# Side-chain swaps in a minibinder against an Amycolatopsis carrier domain

The target is a carrier domain-containing protein from Amycolatopsis, possibly just one domain of it: MSHGEHAPADRQDLDGLVIGIWRDVLSGPVGPDDDFFALGGDSIKAGQIVARLRKQARTGLSLAEFLAEVSTPRELAALVRARAV

The starting design is a 92-residue minibinder: HSMSEEGLKAEIRRLKKAIRSESRRIKALRNLLAELQERLERMAKGKEKGKSAKEYDDIEEFFEVLQEILEVAKARLIRLKIMLREAEAEAQ

The two are predicted to dock like this:
């Protein structure tokens, strides 16, 4: 029996990854339906989130797409999934 | 015609939340556009003639894309406000 070695499921990994990145960049608590701009997000912080996601999730997401379409971590995760094809 | 009073109140709350979110997006887009415009002006006017024309063109293209995104966001906001007005009138 082994414990603590197994990675979470892929779907859980992406949502958790997104929330974790938002918490780090916005320096505060973040839930899956919290509004980026209400949390104090701006274009600089959006760029930081996009850059981290491009590296960590291997996504082609652009800053323009983030600013056009994303309000919450759940929405960002959905957009990243939609682009994975 | 008629929605339940509770259904209509829930729709009004949803519309108000969406309006706040869209208003914040518009503000963020305007701030970014202003920053890019200032950068383009510095590049065109004074800093360096030897810097890359490619870099200027890339920033200008991004600026134009963001202007389109801003116009779409403004149109969405107008639609949301009309929907809210209609929902509020029905609730009277």
């Amino acid at each position: 029996m082994s414990h603590g070695e197994h990675a979470p499921a892929d779907r859980q990994d992406l949502d958790g990854l997104v929330i974790g990145i938002w918490r780090d960049v916005l320096s505060g608590p973040v839930g899956p339906d919290d509004d980026f701009f209400a949390l104090g997000g701006d274009s600089i912080k959006a760029g930081q989130i996009v850059a981290r996601l491009r590296k960590q999730a291997r996504t082609g997401l652009s800053l323009a797409e983030f600013l056009a379409e994303v309000s919450t971590p759940r929405e960002l995760a959905a957009l990243v999934r939609a682009r994975a094809v | 015609h008629s929605m339940s009073e509770e259904g209509l109140k829930a729709e009004i709350r949803r519309l108000k939340k969406a309006i706040r979110s869209e208003s914040r997006r518009i503000k963020a887009l305007r701030n970014l556009l202003a920053e890019l415009q200032e950068r383009l002006e510095r590049m065109a006017k004074g800093k360096e003639k030897g810097k890359s024309a490619k870099e200027y063109d890339d920033i200008e293209e991004f600026f134009e894309v963001l202007q389109e995104i801003l116009e779409v966001a403004k149109a969405r906001l107008i639609r949301l406000k009309i929907m809210l007005r209609e929902a509020e009138a029905e609730a009277q």

The site is largely helical. The target's Phe37, Ala38, Leu63, Ala64, Leu67 and Ala68 offer a nonpolar surface, accompanied by Ser43 and the polar loop residues Asp35, Asp42 and Ser71. The binder's first helix lies across the region around target Phe37, while its second meets target Leu63, Ala64 and Ala68.

All structures and effects on binding here are computed rather than measured, so they may be mistaken. Each candidate is made by swapping binder residues in the current lead, the best design so far, and is compared with it.

## 1. Serine 21 to phenylalanine

Changing serine 21 to phenylalanine greatly reduces predicted binding. In the starting design, this first-helix serine hydrogen-bonds to target Asp35 and Ser71. A phenyl ring cannot replace those bonds and is probably too bulky for this polar spot, although the candidate has no reliable modelled pose to confirm that. The starting design remains the current lead.

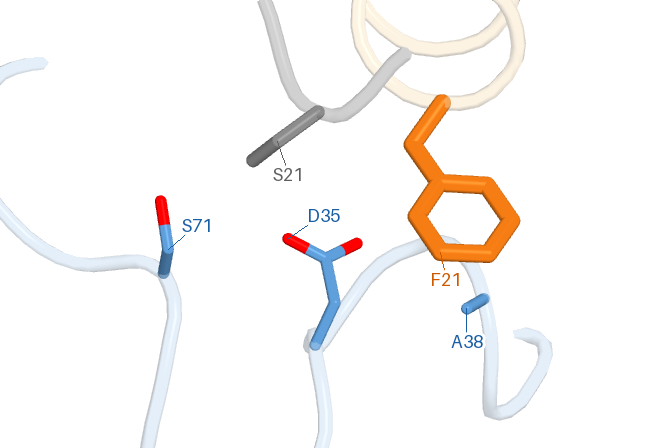
Serine 21 to phenylalanine near target Asp35, Ala38 and Ser71, with the old side chain in gray, the new one in orange and target residues in blue. Here and below, any dashes link polar atoms that lie close in one sampled model; the text follows the consensus of the predictions, so the two can differ.

## 2. Arginine 24 to leucine, arginine 25 to tryptophan

With arginine 24 changed to leucine and arginine 25 to tryptophan, the candidate comes out far behind in the prediction. On the binder's first helix, Arg24 rests against target Phe37 and Ala38. Its neighbour Arg25 lies against target Phe37 and Ala68 and hydrogen-bonds to Ser71 and the backbone of Leu67 and Val70.

The replacements are hydrophobic, but neither reproduces arginine's long stem tipped with hydrogen-bond donors. That loss is a plausible cause, though the new pose is uncertain and the swaps cannot be judged separately. Both are dropped.

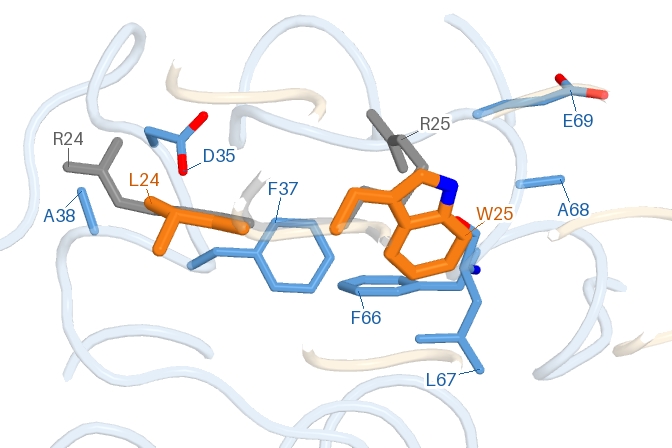
Arginine 24 to leucine and arginine 25 to tryptophan, overlaid on the earlier pose, near target Phe37, Ala38, Leu67 and Ala68.

## 3. Arginine 24 to methionine, glutamate 35 to arginine

Swapping arginine 24 to methionine and glutamate 35 to arginine makes predicted binding weaker. Methionine could in principle imitate the arginine stem against target Phe37 and Ala38, but it gives up a positive charge near target Asp35. The binder's own Glu35, farther along the first helix, has no consistent contact with the target. The candidate cannot be placed with confidence, so either swap may be responsible, and neither is kept.

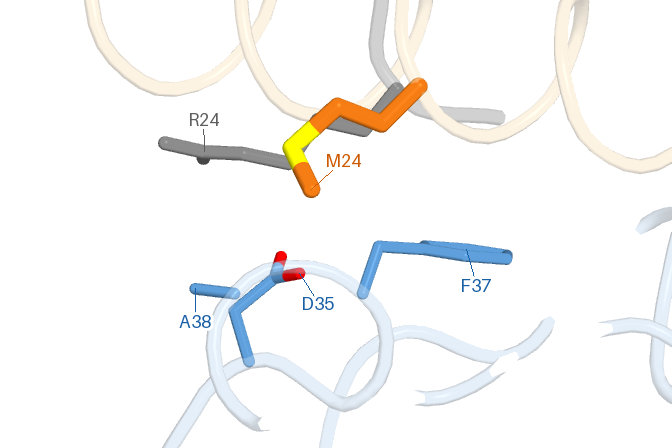
Arginine 24 to methionine beside target Asp35, Phe37 and Ala38.

## 4. Arginine 24 to glutamate, phenylalanine 62 to leucine

This candidate takes arginine 24 to glutamate and phenylalanine 62 to leucine, and predicted affinity decreases sharply. Glutamate brings a shorter stem to target Phe37 and Ala38, along with a charge that target Asp35 may repel. On the second helix, leucine replaces the ring that covers target Leu63. Either could be costly, and there is no dependable pose to inspect. The starting design stays.

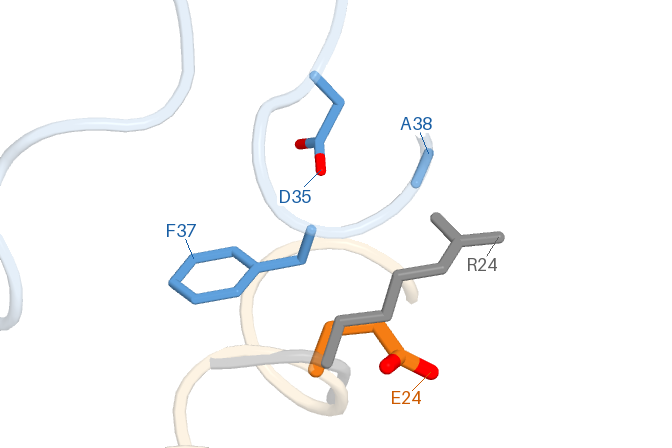
Arginine 24 to glutamate, overlaid on the earlier pose, with target Asp35, Phe37 and Ala38.

## 5. Arginine 39 to lysine, valine 65 to glutamine

Changing arginine 39 to lysine and valine 65 to glutamine improves predicted binding. The contacts do not explain why. Binder position 39, on the first helix, makes no lasting contact before or after, and position 65, on the second, only grazes target Ala64 with either side chain. Glutamine generally suits a helix better than the beta-branched valine, which might help, but neither swap is tested alone. This candidate becomes the current lead.

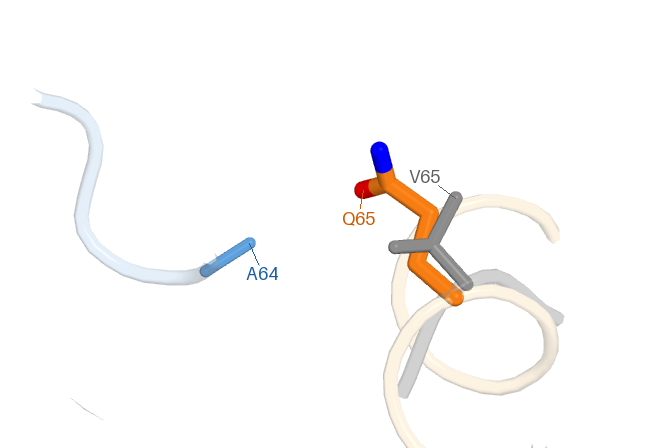
Valine 65 to glutamine next to target Ala64.

## 6. Lysine 17 to methionine, arginine 25 to histidine

After swapping lysine 17 to methionine and arginine 25 to histidine, predicted binding is much weaker. Binder Lys17 has no regular partner on the target. Binder Arg25, in the current lead, lies against target Ala68 and Glu69 and hydrogen-bonds to Ser71 and the backbone of Leu67 and Val70. Histidine is probably too short to span those groups, making it the likelier cause, though the candidate's placement is unresolved. Neither swap goes forward.

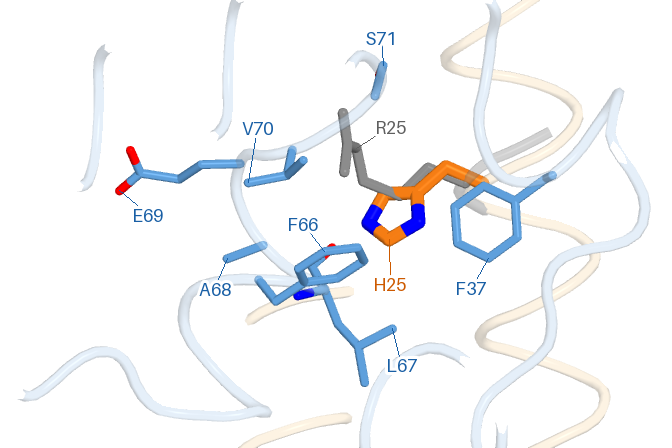
Arginine 25 to histidine, superposed on the earlier pose, with target Phe37 and the stretch from Phe66 to Ser71.

## 7. Histidine 1 to serine, alanine 28 to isoleucine

The candidate that changes histidine 1 to serine and alanine 28 to isoleucine comes out ahead in the prediction. The binder's first residue makes no sustained target contact in either form. At position 28, on the first helix, alanine meets only target Phe37, whereas isoleucine also reaches Asp42. The larger hydrophobic side chain plausibly fills space that alanine leaves open, although a contribution from the terminal swap cannot be excluded. Both enter the current lead.

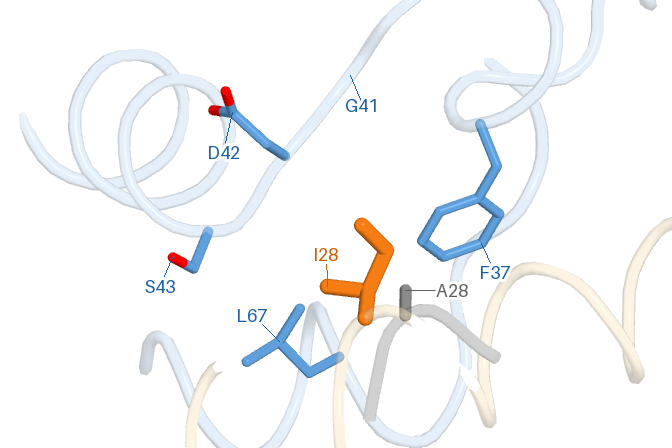
Alanine 28 to isoleucine among target Phe37, Gly41, Asp42, Ser43 and Leu67.

## 8. Isoleucine 28 to phenylalanine

On changing isoleucine 28 to phenylalanine, predicted affinity increases. The ring keeps the contacts with target Phe37 and Asp42 and extends to Ser43 and Leu67. Since this swap stands alone, the gain belongs to position 28. A broad aromatic face seems to fit here better than a branched chain, bridging the target's nonpolar Phe37 and Leu67. Binder Phe28 is carried forward in the new current lead.

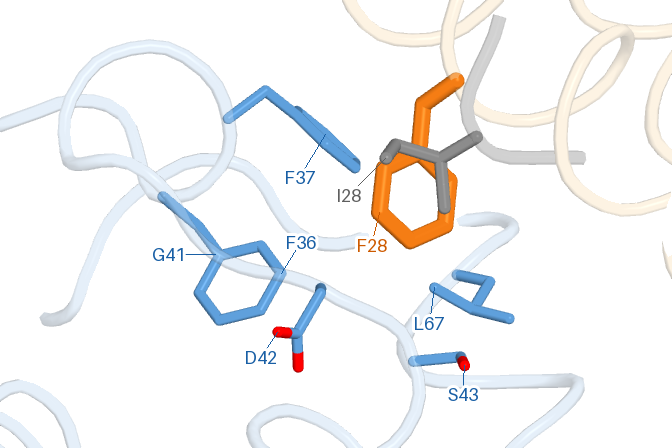
Isoleucine 28 to phenylalanine among target Phe36, Phe37, Gly41, Asp42, Ser43 and Leu67.

## 9. Arginine 25 to isoleucine

Swapping arginine 25 to isoleucine leaves predicted binding greatly reduced. In the current lead, the arginine leans on target Phe37 and retains its hydrogen bonds to Ser71 and the backbone of Leu67 and Val70. Isoleucine offers nonpolar surface but has no side-chain donor. No convincing pose emerges, yet this isolated swap suggests that hydrophobicity cannot replace arginine's reach and polar tip. The current lead keeps Arg25.

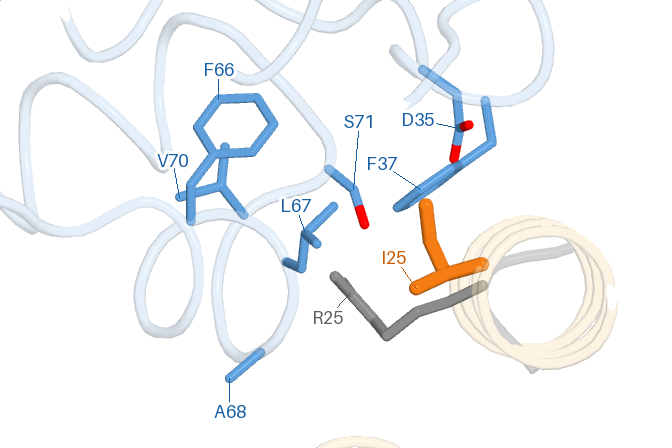
Arginine 25 to isoleucine, overlaid on the earlier pose, near target Phe37, Leu67, Val70 and Ser71.

## 10. Arginine 25 to glutamate

Taking arginine 25 to glutamate puts the candidate far behind in the prediction. The backbone carbonyls of target Leu67 and Val70 need hydrogen-bond donors, and a carboxylate presents only more acceptors. With the new pose uncertain, this mismatch is an inference, but it fits the other replacements at this position: being polar is apparently not enough. The swap is discarded.

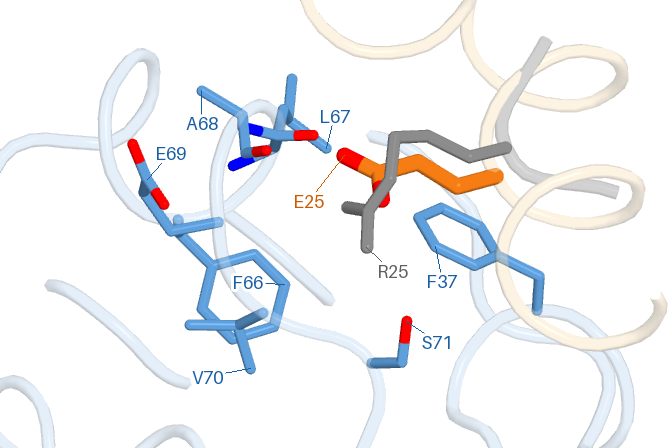
Arginine 25 to glutamate, superposed on the earlier pose, near target Phe37, Leu67, Glu69, Val70 and Ser71.

## 11. Serine 2 to asparagine, glutamate 55 to aspartate

With serine 2 changed to asparagine and glutamate 55 to aspartate, predicted binding is essentially unchanged. These binder positions lie on the first and second helices respectively, and neither engages the target consistently before or after. Little effect is reasonable for mild swaps outside the interface. The current lead is retained without them.

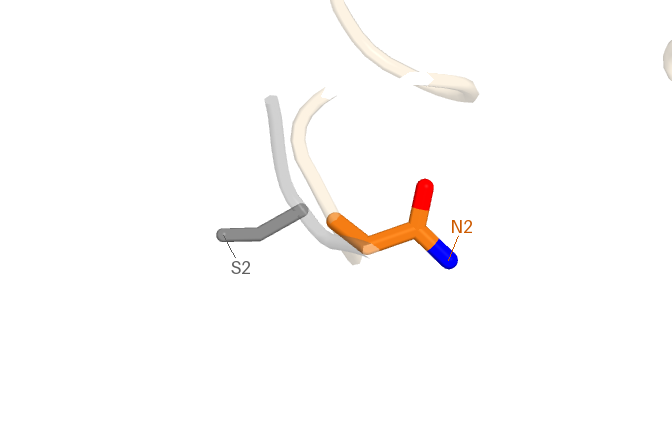
Serine 2 to asparagine, with no target residue close enough to draw.

## 12. Leucine 66 to alanine, arginine 76 to glutamate

Changing leucine 66 to alanine and arginine 76 to glutamate causes a large decrease in predicted affinity. Both sit on the binder's second helix, where Leu66 just brushes target Leu67 and Arg76 hydrogen-bonds to the backbone of target Ala68. Glutamate cannot donate that bond, and alanine may leave a gap in the local packing. The candidate's contacts cannot be modelled reliably, and the share of each swap is unknown. Both are set aside.

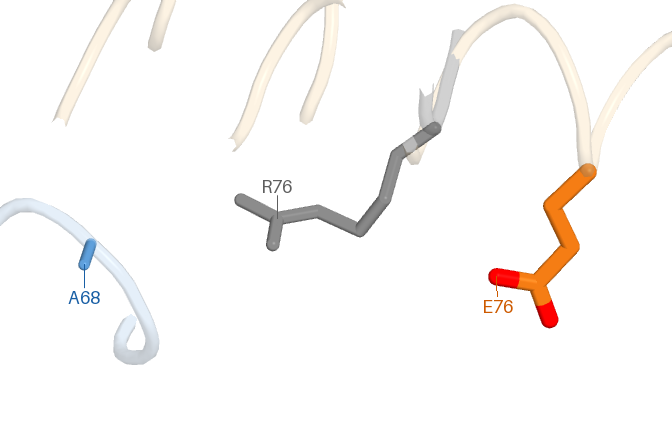
Arginine 76 to glutamate, overlaid on the earlier pose, beside target Ala68.

## 13. Isoleucine 69 to glutamine

The swap of isoleucine 69 to glutamine gives weaker predicted binding. From the second helix, isoleucine covers target Ala64 and Ala68, while glutamine keeps only Ala68. Other contacts shift too. Binder Arg24 gains a salt bridge with target Asp35, binder Arg25 settles against target Ala68, and binder Leu66 meets target Ala64, but binder Ser21 loses its hydrogen bond to target Ser71.

The new contacts evidently do not compensate. The methyl groups of the target's alanines probably favor a hydrocarbon partner over an amide. The current lead keeps Ile69.

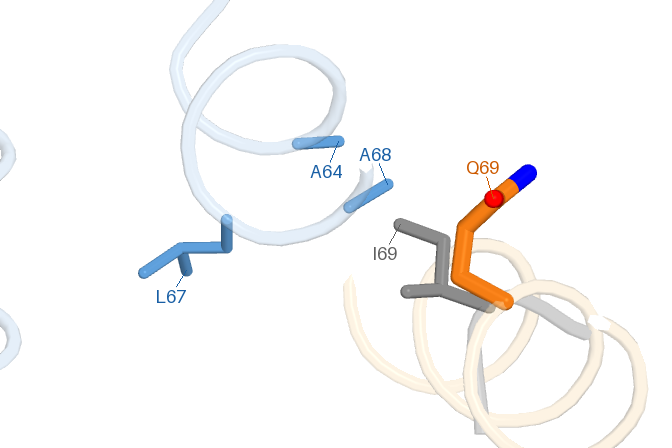
Isoleucine 69 to glutamine opposite target Ala64, Leu67 and Ala68.

## 14. Serine 23 to threonine, serine 52 to threonine

This candidate changes serine 23 to threonine and serine 52 to threonine, and predicted binding is greatly reduced. Neither binder Ser23, on the first helix, nor Ser52, in a loop, has a persistent target contact, and the candidate lacks a trustworthy pose, so the contacts offer no explanation. The added branching might disturb the binder's own fold, but that is speculation. Both serines stay.

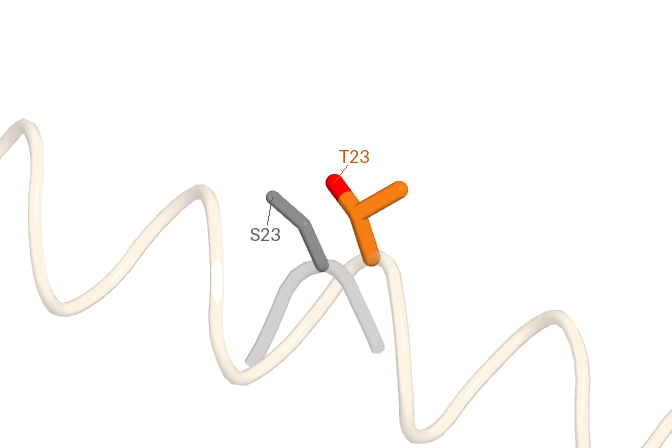
Serine 23 to threonine, with no target residue near enough to show.

## 15. Phenylalanine 28 to serine, phenylalanine 62 to leucine

Swapping phenylalanine 28 to serine and phenylalanine 62 to leucine makes predicted binding far weaker. Binder Ser28 still touches target Phe37 but no longer reaches Asp42, Ser43 or Leu67. Where binder Phe62 rests on target Leu63 and Ala64, leucine only skims Ala64. Binder Arg76 also loses its hydrogen bond to the backbone of target Ala68.

Packing thins along both helices, which likely accounts for the loss, though it cannot be divided between the swaps. The current lead keeps both rings.

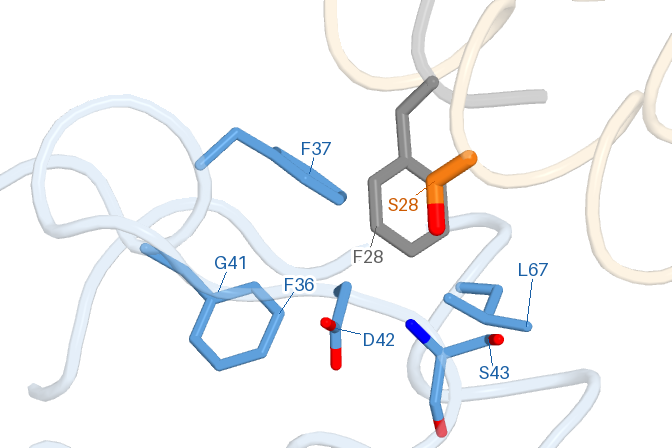
Phenylalanine 28 to serine among target Phe36, Phe37, Gly41, Asp42, Ser43 and Leu67.

## 16. Arginine 25 to alanine, phenylalanine 28 to tyrosine

With arginine 25 changed to alanine and phenylalanine 28 to tyrosine, the candidate comes out far behind in the prediction. Alanine cannot supply arginine's hydrogen bonds to target Leu67, Val70 and Ser71. Tyrosine preserves the ring that meets target Phe37 and Leu67 but adds a hydroxyl that needs room. The pose is too uncertain to read. Earlier swaps suggest that losing binder Arg25 would be enough, so tyrosine's own effect remains open. Neither swap is kept.

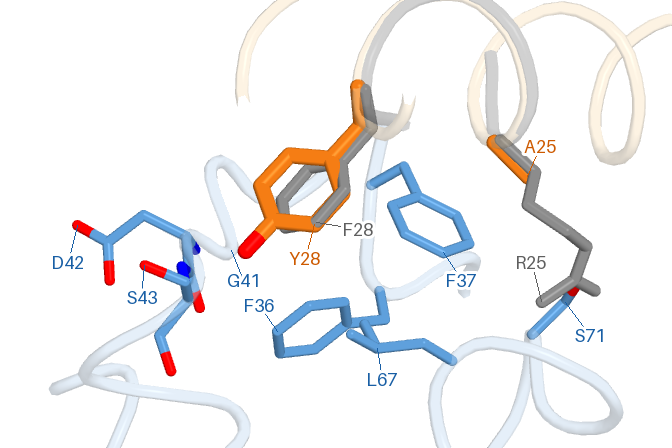
Arginine 25 to alanine and phenylalanine 28 to tyrosine, overlaid on the earlier pose, near target Phe37, Asp42, Ser43, Leu67 and Ser71.

## The resulting design

The best design is candidate 8, whose predicted binding is far stronger than that of the starting design. Its net changes are histidine 1 to serine, alanine 28 to phenylalanine, arginine 39 to lysine and valine 65 to glutamine, and its interface is modelled with confidence.

Its sequence is: SSMSEEGLKAEIRRLKKAIRSESRRIKFLRNLLAELQEKLERMAKGKEKGKSAKEYDDIEEFFEQLQEILEVAKARLIRLKIMLREAEAEAQ

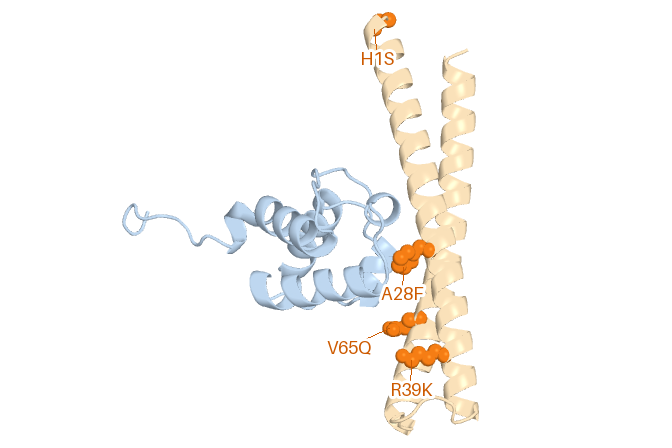
The whole final complex, with the target in pale blue, the binder in pale orange and the side chains that differ from the start as orange spheres.

## What this target wants from a binder

On the binder's first helix, the predictions most clearly favor arginine at 25, donating hydrogen bonds to target Ser71 and the backbone of Leu67 and Val70, and a large hydrophobic side chain at 28, where phenylalanine spans target Phe37, Asp42, Ser43 and Leu67. They also favor a small polar serine at 21, facing target Asp35 and Ser71. Arginine at 24, against target Phe37 and Ala38, looks worth keeping, though it is only ever replaced alongside another residue. Binder Leu32 meets target Ser43 and is untested.

On the second helix, the predictions favor nonpolar isoleucine at 69 over target Ala64 and Ala68. Paired swaps give less direct support for phenylalanine at 62, on target Leu63 and Ala64, and for arginine at 76, at the backbone of target Ala68.

The predictions argue against a bulky ring at binder position 21, any tested replacement at 25 and a polar amide at 69, and more tentatively against shrinking 28 or 62 or placing acids at 24 or 76. Even mild swaps away from the interface can move predicted binding in either direction, so they too need checking.